# Minibinder substitutions against a Lactobacillaceae helix-turn-helix protein

The site on this helix-turn-helix domain-containing protein from Lactobacillaceae posed a mixed chemical problem. A long helix presented leucines and valines among lysines and arginines, and a second surface combined aromatic and aliphatic side chains with more arginines. A binder had to cover the nonpolar patches while leaving the charges paired or solvated.

Target sequence: MSKYSYEFKLMVVKEWLSGQNSLIELVKKYAINNDHAIREWRDEYLVTGSIGFKNQKTYSADFKMTVLNYLETHSQSEAARYFAVFPSTTIANWLRTYRKFGYNGLKPKPKGRQPTMGRKRIHPLTPEQQELADLKQENYQLKMKVAILEKLKALVDQRTEKNKRQ

Starting 81-residue minibinder: SPRPMSPAEERRFYALAAKLRAKLESAGPDNGGLFTKEHVREFLRILLQIADLGDGKFSPEEMATALEIAELLLELRASLQ

Here is the predicted structure of the unmutated complex.
């Protein structure tokens, strides 16, 4: 069982998102024993939208090999983030298994019946209602894209202005 | 107080910012002009590298701006569910 509850991890990550503390400061503030753990909580939340769920994902041997090949030029933390495989010790376990048993060791074992993703009942939309929904989504995404680009430009400008004053 | 970035770290910051901008500007044509979940995950991966580079080194203003980008990306991703 994890030493830290889901609610605690989420609180810590949200405190980081508020901008009040660096990750290093949060490790000290909450006396977190493993400083890599808080970074992984943040990475998992931002990449997947959740923390600390054991995902019952079945990965193919080919996917695992793709991840392990990525380690030739990247760290396990980078691979976990890139491929959304958490915790990063999952990747370490795949590497150990590969070293012991080769490609065949990576093949998934049957785990019984997978849960069926819940089907939402879809109320049919008229063609006009569907077009309106699509336009609203496009408009929202364009607004978000502009907002993100504007903030990214501001970040670059802040760094550039700091350098001019030095 | 934040520590200064080295020249190499400054170059990496600008490279990552340019990469994120390029990905934002080019993403969508393969999906009717809309971002997919995978597009947003890639934006978040690049932002995390920027945040790691700036940890302990960004001014409070810079960190606030980076975190606003993170929150916008999380909102965008939530809208895709």
């Amino acid at each position: 069982m994890s030493k830290y509850s889901y609610e605690f991890k989420l609180m810590v990550v949200k405190e980081w998102l508020s901008g009040q503390n660096s990750l290093i400061e949060l490790v000290k503030k909450y006396a977190i024993n493993n400083d890599h753990a808080i970074r992984e909580w943040r990475d998992e939340y931002l990449v997947t939208g959740s923390i600390g769920f054991k995902n019952q994902k079945t990965y193919s041997a080919d996917f695992k090999m793709t991840v392990l090949n990525y380690l030739e030029t990247h760290s396990q933390s980078e691979a976990a983030r890139y491929f959304a495989v958490f915790p990063s010790t999952t990747i370490a376990n795949w590497l150990r298994t590969y070293r012991k048993f080769g490609y065949n060791g990576l093949k998934p074992k049957p785990k019984g019946r997978q849960p069926t993703m819940g089907r939402k009942r879809i109320h049919p939309l008229t063609p006009e209602q569907q077009e309106l929904a699509d336009l609203k989504q496009e408009n929202y995404q364009l607004k978000m894209k502009v907002a993100i680009l504007e903030k990214l430009k501001a970040l670059v400008d802040q760094r550039t202005e700091k350098n001019k004053r030095q | 107080s934040p520590r200064p970035m080295s020249p190499a770290e400054e170059r990496r910051f600008y490279a990552l910012a340019a990469k994120l901008r390029a990905k934002l500007e080019s993403a969508g044509p393969d999906n009717g002009g809309l971002f997919t979940k995978e597009h947003v995950r890639e934006f978040l991966r690049i932002l995390l590298q920027i945040a790691d580079l700036g940890d302990g080194k960004f001014s409070p203003e810079e960190m606030a701006t980076a975190l606003e980008i993170a929150e916008l990306l999380l909102e965008l991703r939530a809208s895709l569910q």

All structures and outcomes here were computed, and binding was never measured. Each trial modified the working design, the best variant up to that point. Substituted residues are the binder's, and the partners they touched are the target's.

## Trial 1: M5Y+E71L

Met5, in a loop, rested on the target's Arg159, and Glu71 in helix 3 grazed its Leu17. The binder with M5Y+E71L was expected to bind far less avidly than the starting design. No reliable pose emerged, so contacts could not explain the loss.

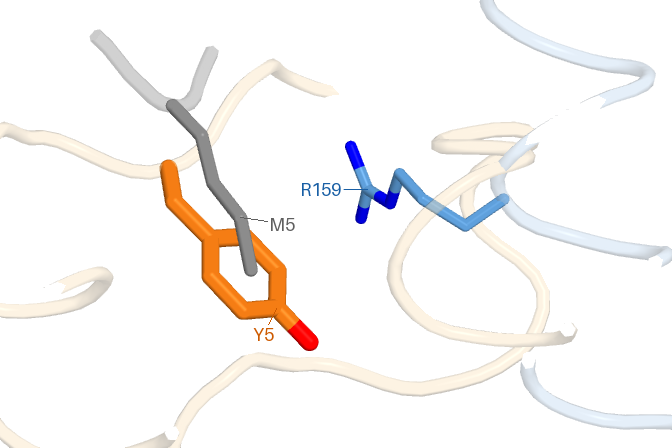
M5Y overlaid on the earlier pose near Arg159, with the old side chain gray, the new one orange and target residues blue. Dashes in these pictures mark polar contacts in a single prediction; a bond that most other predictions lack is treated as absent in the text.

## Trial 2: I69E+E71I

Helix 3 was changed at Ile69, which lay against Lys151 and Leu152, and at the peripheral Glu71. What followed was a large predicted impairment. The binder could not be placed with confidence; burying a carboxylate at position 69 was a plausible cause.

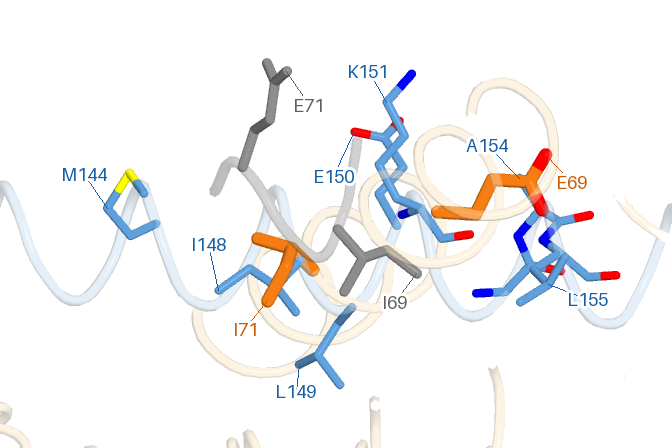
I69E+E71I overlaid on the earlier pose, near target Ile148, Lys151 and Leu155.

## Trial 3: L72Y+R77P

In helix 3, Leu72 nestled among Met144, Ala147 and Ile148, and Arg77 hydrogen-bonded to the Val47 backbone. L72Y+R77P appeared severely detrimental to modelled binding. The pose changed, with Tyr72 on Arg159 and Pro77 lacking a steady partner. Crowding by the ring or helix distortion by proline may have been responsible.

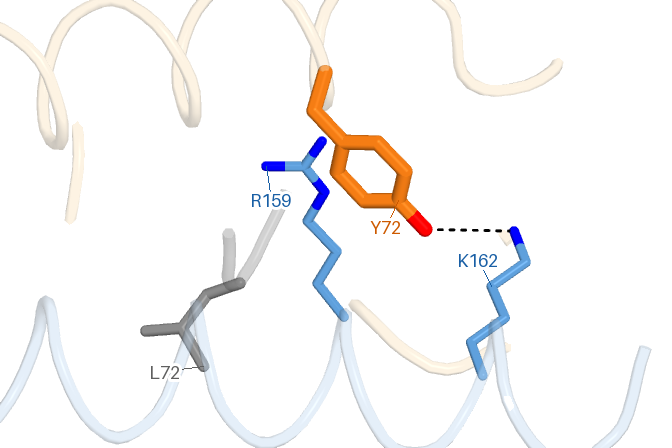
L72Y near target Arg159 and Lys162, with the old binder overlaid on the new pose.

## Trial 4: A51M+T65V

Ala51 in helix 2 skimmed Trp16; Thr65 in helix 3 touched Lys151, Ala154 and Leu155 and hydrogen-bonded to Gln158. The pair hardly moved predicted binding and was not kept. Met51 reached Trp16 while Val65 lost Ala154 and Gln158, possibly offsetting changes.

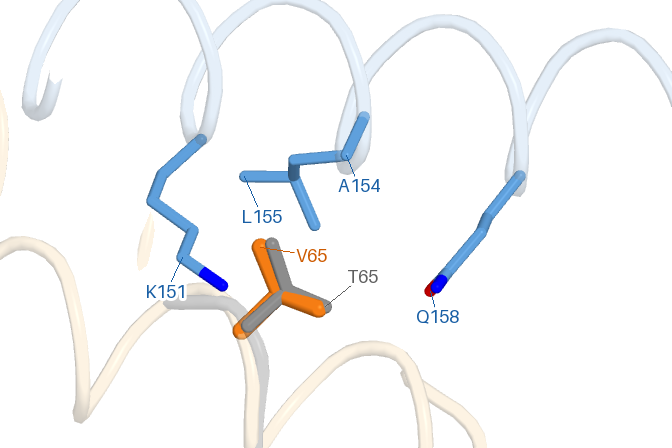
T65V beside target Lys151, Ala154, Leu155 and Gln158.

## Trial 5: E75P+L80V

Glu75 in helix 3 lay on Met144, and Leu80 in the tail brushed Gln137 and Gln141. This variant was expected to bind more avidly and became the working design. Both new residues made only marginal contact, but the binder's Arg41 gained Tyr82 and Phe83, suggesting an indirect benefit through reseating.

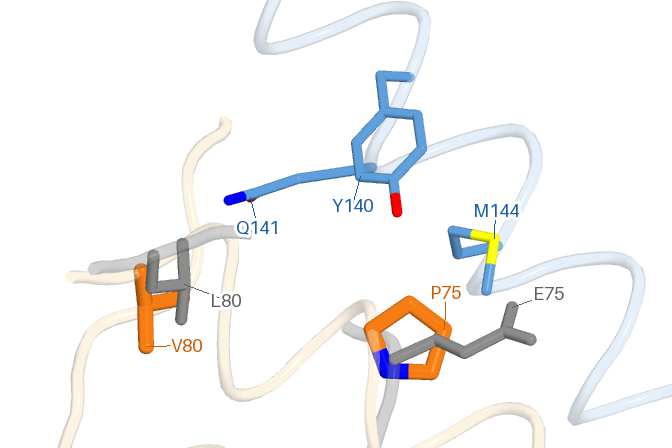
E75P+L80V near target Tyr140, Gln141 and Met144, with the old binder overlaid on the new pose.

## Trial 6: G56H+P75Y

The binder was changed at loop residue Gly56, which grazed Ser22, and at Pro75, which grazed Tyr140 and Met144. The predicted result was impairment. His56 reached Ile24 and Tyr75 stayed marginal, while the binder's Arg41 lost both aromatic partners, perhaps the costlier change.

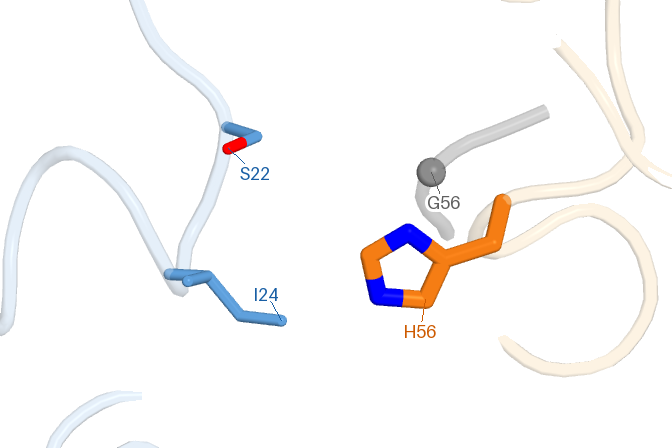
G56H beside target Ser22 and Ile24.

## Trial 7: A17L+A51I

Ala17 in helix 1 scarcely reached Leu152 and Val156, and Ala51 only skimmed Trp16, Arg42 and Leu46. A17L+A51I appeared beneficial to computed binding and was carried forward. The binder's Leu17 settled on Leu155 and Val156, and Ile51 on Trp16. Fuller nonpolar packing probably helped, though neither substitution was tested alone.

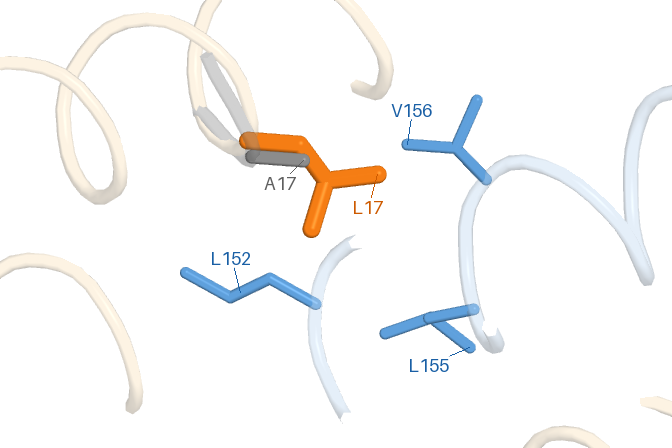
A17L beside target Leu152, Leu155 and Val156.

## Trial 8: P29S+F35Y

In the loop after helix 1, Pro29 touched Glu138, Gln141 and Leu142, and Phe35 lay against Gln141 and Lys145. The pair impaired predicted binding. Ser29 had no lasting contact, and Tyr35 kept Gln141 but lost Lys145. The more polar loop may have covered this helix less well.

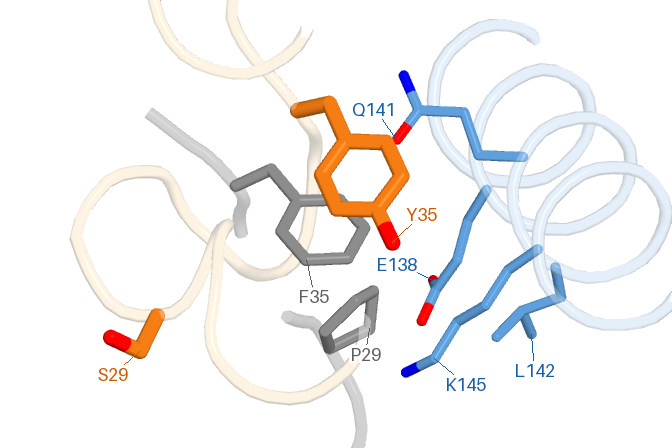
P29S+F35Y beside target Glu138, Gln141, Leu142 and Lys145.

## Trial 9: D55E+R77M

Loop residue Asp55 touched Ser22 and hydrogen-bonded to Trp16 and the Leu23 backbone; Arg77 bonded to the Val47 backbone. The variant was expected to bind far less avidly than the working design. Glu55 switched to a salt bridge with Arg39, and Met77 merely brushed Val47. The lost hydrogen bonds likely mattered, and methionine's side chain could not donate one.

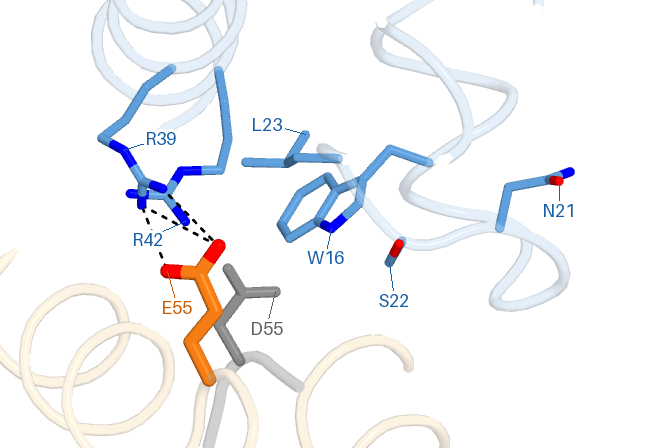
D55E among target Trp16, Ser22, Leu23 and Arg39.

## Trial 10: R21Y+E61L

The substitutions replaced Arg21 in helix 1, which rested on Leu149, and Glu61 in helix 3, which rested on Gln158. Severe impairment followed in the prediction. Neither replacement held a contact, and the binder's Glu10 and Tyr14 lost interactions too, suggesting that helix 1 had loosened from the target.

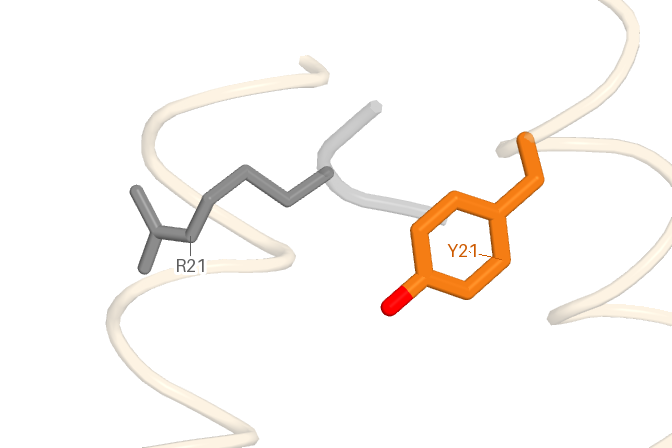
R21Y with the old binder overlaid on the new pose and no target residue close enough to draw.

## Trial 11: R21P+A70I

Arg21 lay on Leu149, while Ala70 in helix 3 just reached Leu46. R21P+A70I appeared detrimental to modelled binding. Pro21 retained Leu149, and Ile70 met the target's Trp16, Leu17 and Leu46, but the binder's Tyr14 lost Val156 and Thr160. Proline, lacking a backbone NH, may have distorted helix 1.

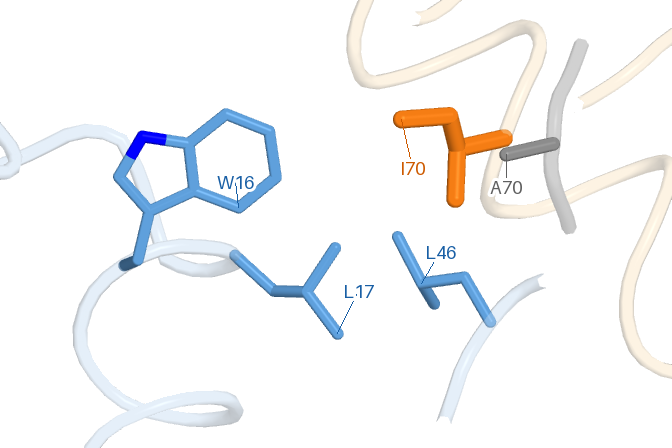
A70I beside target Trp16, Leu17 and Leu46.

## Trial 12: L44F+L74R

Leu44 in helix 2 had no steady partner in the working design; Leu74 in helix 3 touched Val47, Thr48 and Gly49. The pair improved predicted binding and was kept. Phe44 reached Val47, while Arg74 preserved leucine's contacts and added hydrogen bonds to the Tyr45 and Leu46 backbones. Arginine plausibly suited the exposed carbonyls at this helix end, although either substitution could have contributed.

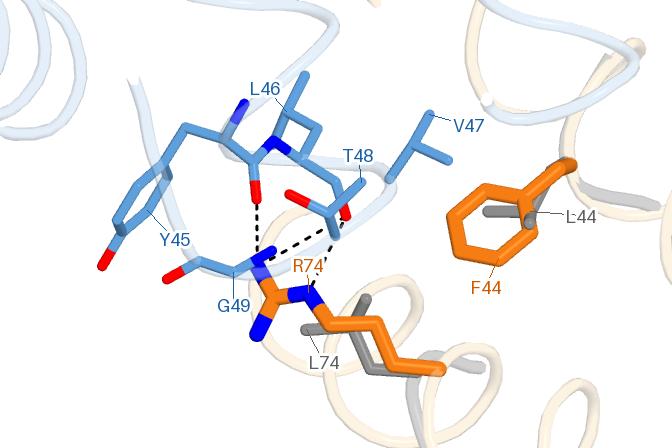
L44F+L74R beside target Tyr45 through Gly49.

## Trial 13: L34T+R41L

Loop residue Leu34 covered Glu138 and Gln141, and Arg41 in helix 2 lay against Tyr82 and Phe83. This binder was expected to bind less avidly than the working design. Thr34 only grazed Gln141, and Leu41 only Tyr82; both were probably too short.

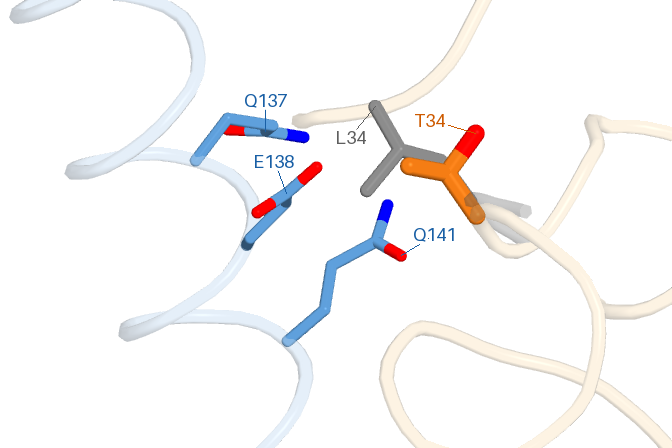
L34T beside target Gln137, Glu138 and Gln141.

## Trial 14: L17V+D30E

The binder was changed at Leu17, which touched Leu155 and Val156, and loop residue Asp30, which touched Leu142 and paired with Lys145. No net effect was predicted. Val17 met Leu152 and Val156, while Glu30 lost the salt bridge. New hydrogen bonds to Lys145 from the binder's Pro29 backbone and Asn31 may have compensated.

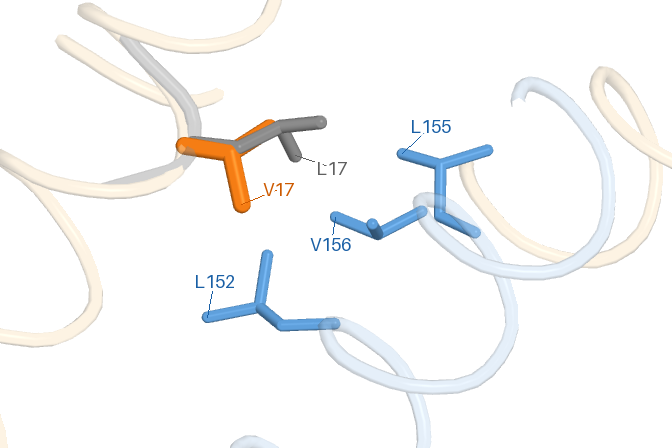
L17V beside target Leu152, Leu155 and Val156.

## Trial 15: F13L+F58Y

Phe13 in helix 1 covered Leu155 and Arg159; loop residue Phe58 skimmed Gly19 and Arg159. F13L+F58Y appeared inconsequential for computed binding. Leu13 retained Arg159 and Tyr58 remained peripheral, suggesting that position 13 did not require a ring.

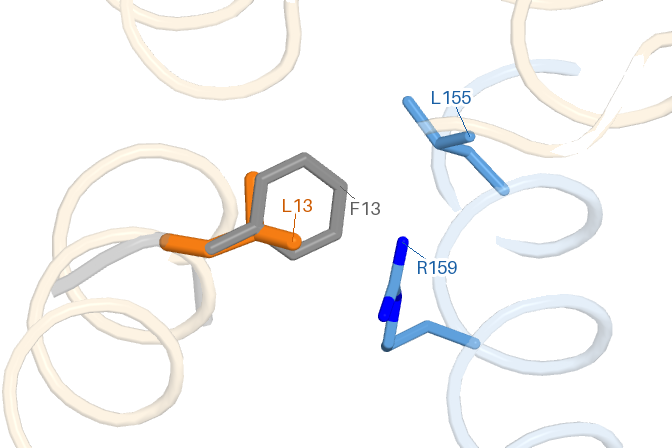
F13L beside target Leu155 and Arg159.

## Trial 16: L17A+Q49E

The binder's Leu17 rested on Leu155 and Val156, and Gln49 in helix 2 brushed Arg81. The pair left predicted binding about level. Both replacements made little contact, but the binder's Phe13 picked up Val156. This hinted that trial 7's gain owed more to Ile51.

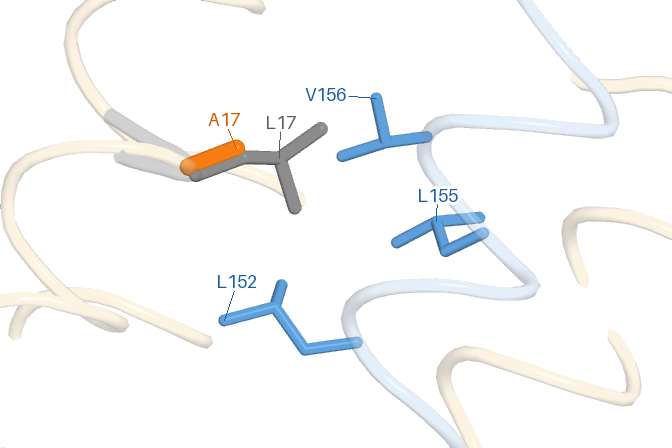
L17A beside target Leu152, Leu155 and Val156.

## Trial 17: Y14M+E61N

Tyr14 in helix 1 touched Val156 and Arg159 and hydrogen-bonded to Thr160; Glu61 touched Gln158. The variant was expected to bind about as avidly as the working design. Met14 kept only Arg159, and Asn61 grazed Gln158, so the Thr160 bonds seemed dispensable.

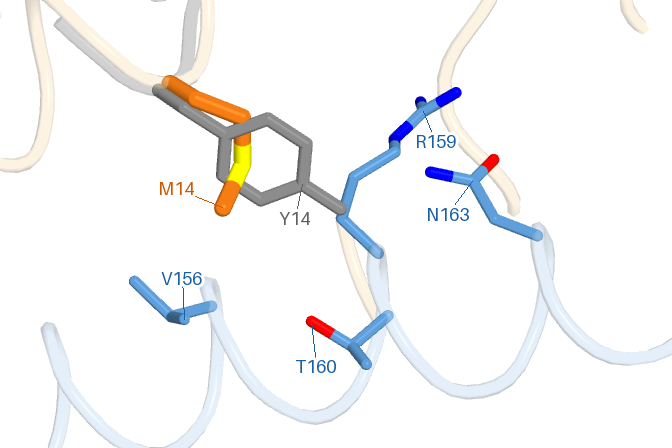
Y14M beside target Val156, Arg159, Thr160 and Asn163.

## Trial 18: D30K+D55E

Two loop aspartates were replaced: Asp30, paired with Lys145, and Asp55, hydrogen-bonded to Trp16 and Leu23. The prediction showed no net effect. Lys30 lost Lys145, while Glu55 kept both bonds and added a salt bridge to Arg42. Tolerance of D55E here pointed toward R77M as trial 9's problem, although the backgrounds differed.

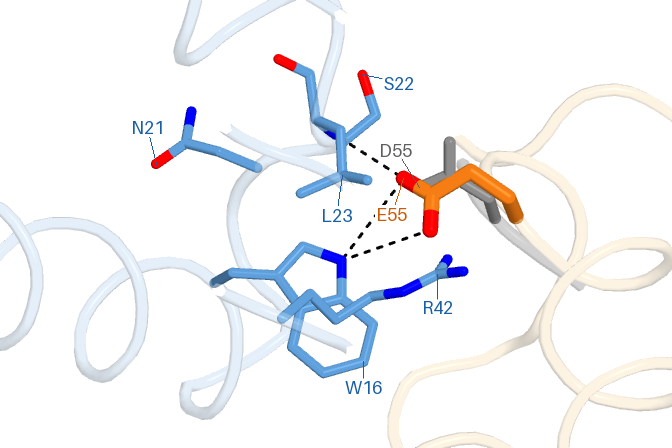
D55E among target Trp16, Ser22, Leu23 and Arg42.

## A17L+L44F+A51I+L74R+E75P+L80V

The working design from trial 12 ranked highest overall, with predicted binding far better than the start and a confidently modelled interface.

Final sequence: SPRPMSPAEERRFYALLAKLRAKLESAGPDNGGLFTKEHVREFFRILLQIIDLGDGKFSPEEMATALEIAELLRPLRASVQ

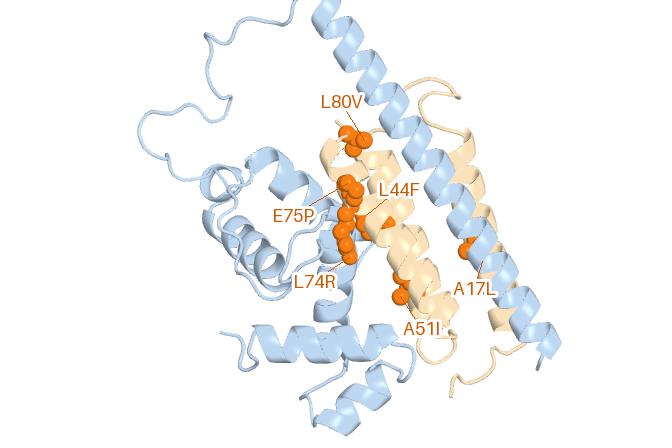
The final complex, with the target pale blue, the binder pale orange and side chains differing from the start as orange spheres.

Along the target's long helix, the predictions favored aliphatic binder residues such as Leu24, Ile69 and Leu72, with Pro29, Leu34 and Phe35 providing nonpolar cover from the loop. On the second surface, they favored the binder's Phe44 against Val47, Ile51 against Trp16 and an acidic Asp52 among the target's arginines. Binder arginines suited position 41, against aromatic rings, and positions 74 and 77, as donors to the target's backbone. Because substitutions came in pairs and some positions were never varied, these individual roles remained inferences.

Binder positions 13, 14, 17 and 30 tolerated the replacements tried. The predictions disfavored variants that put charge at 69, tyrosine at 5, 21 or 72, proline at 21 or 77, or shorter side chains at 34, 41 or 77.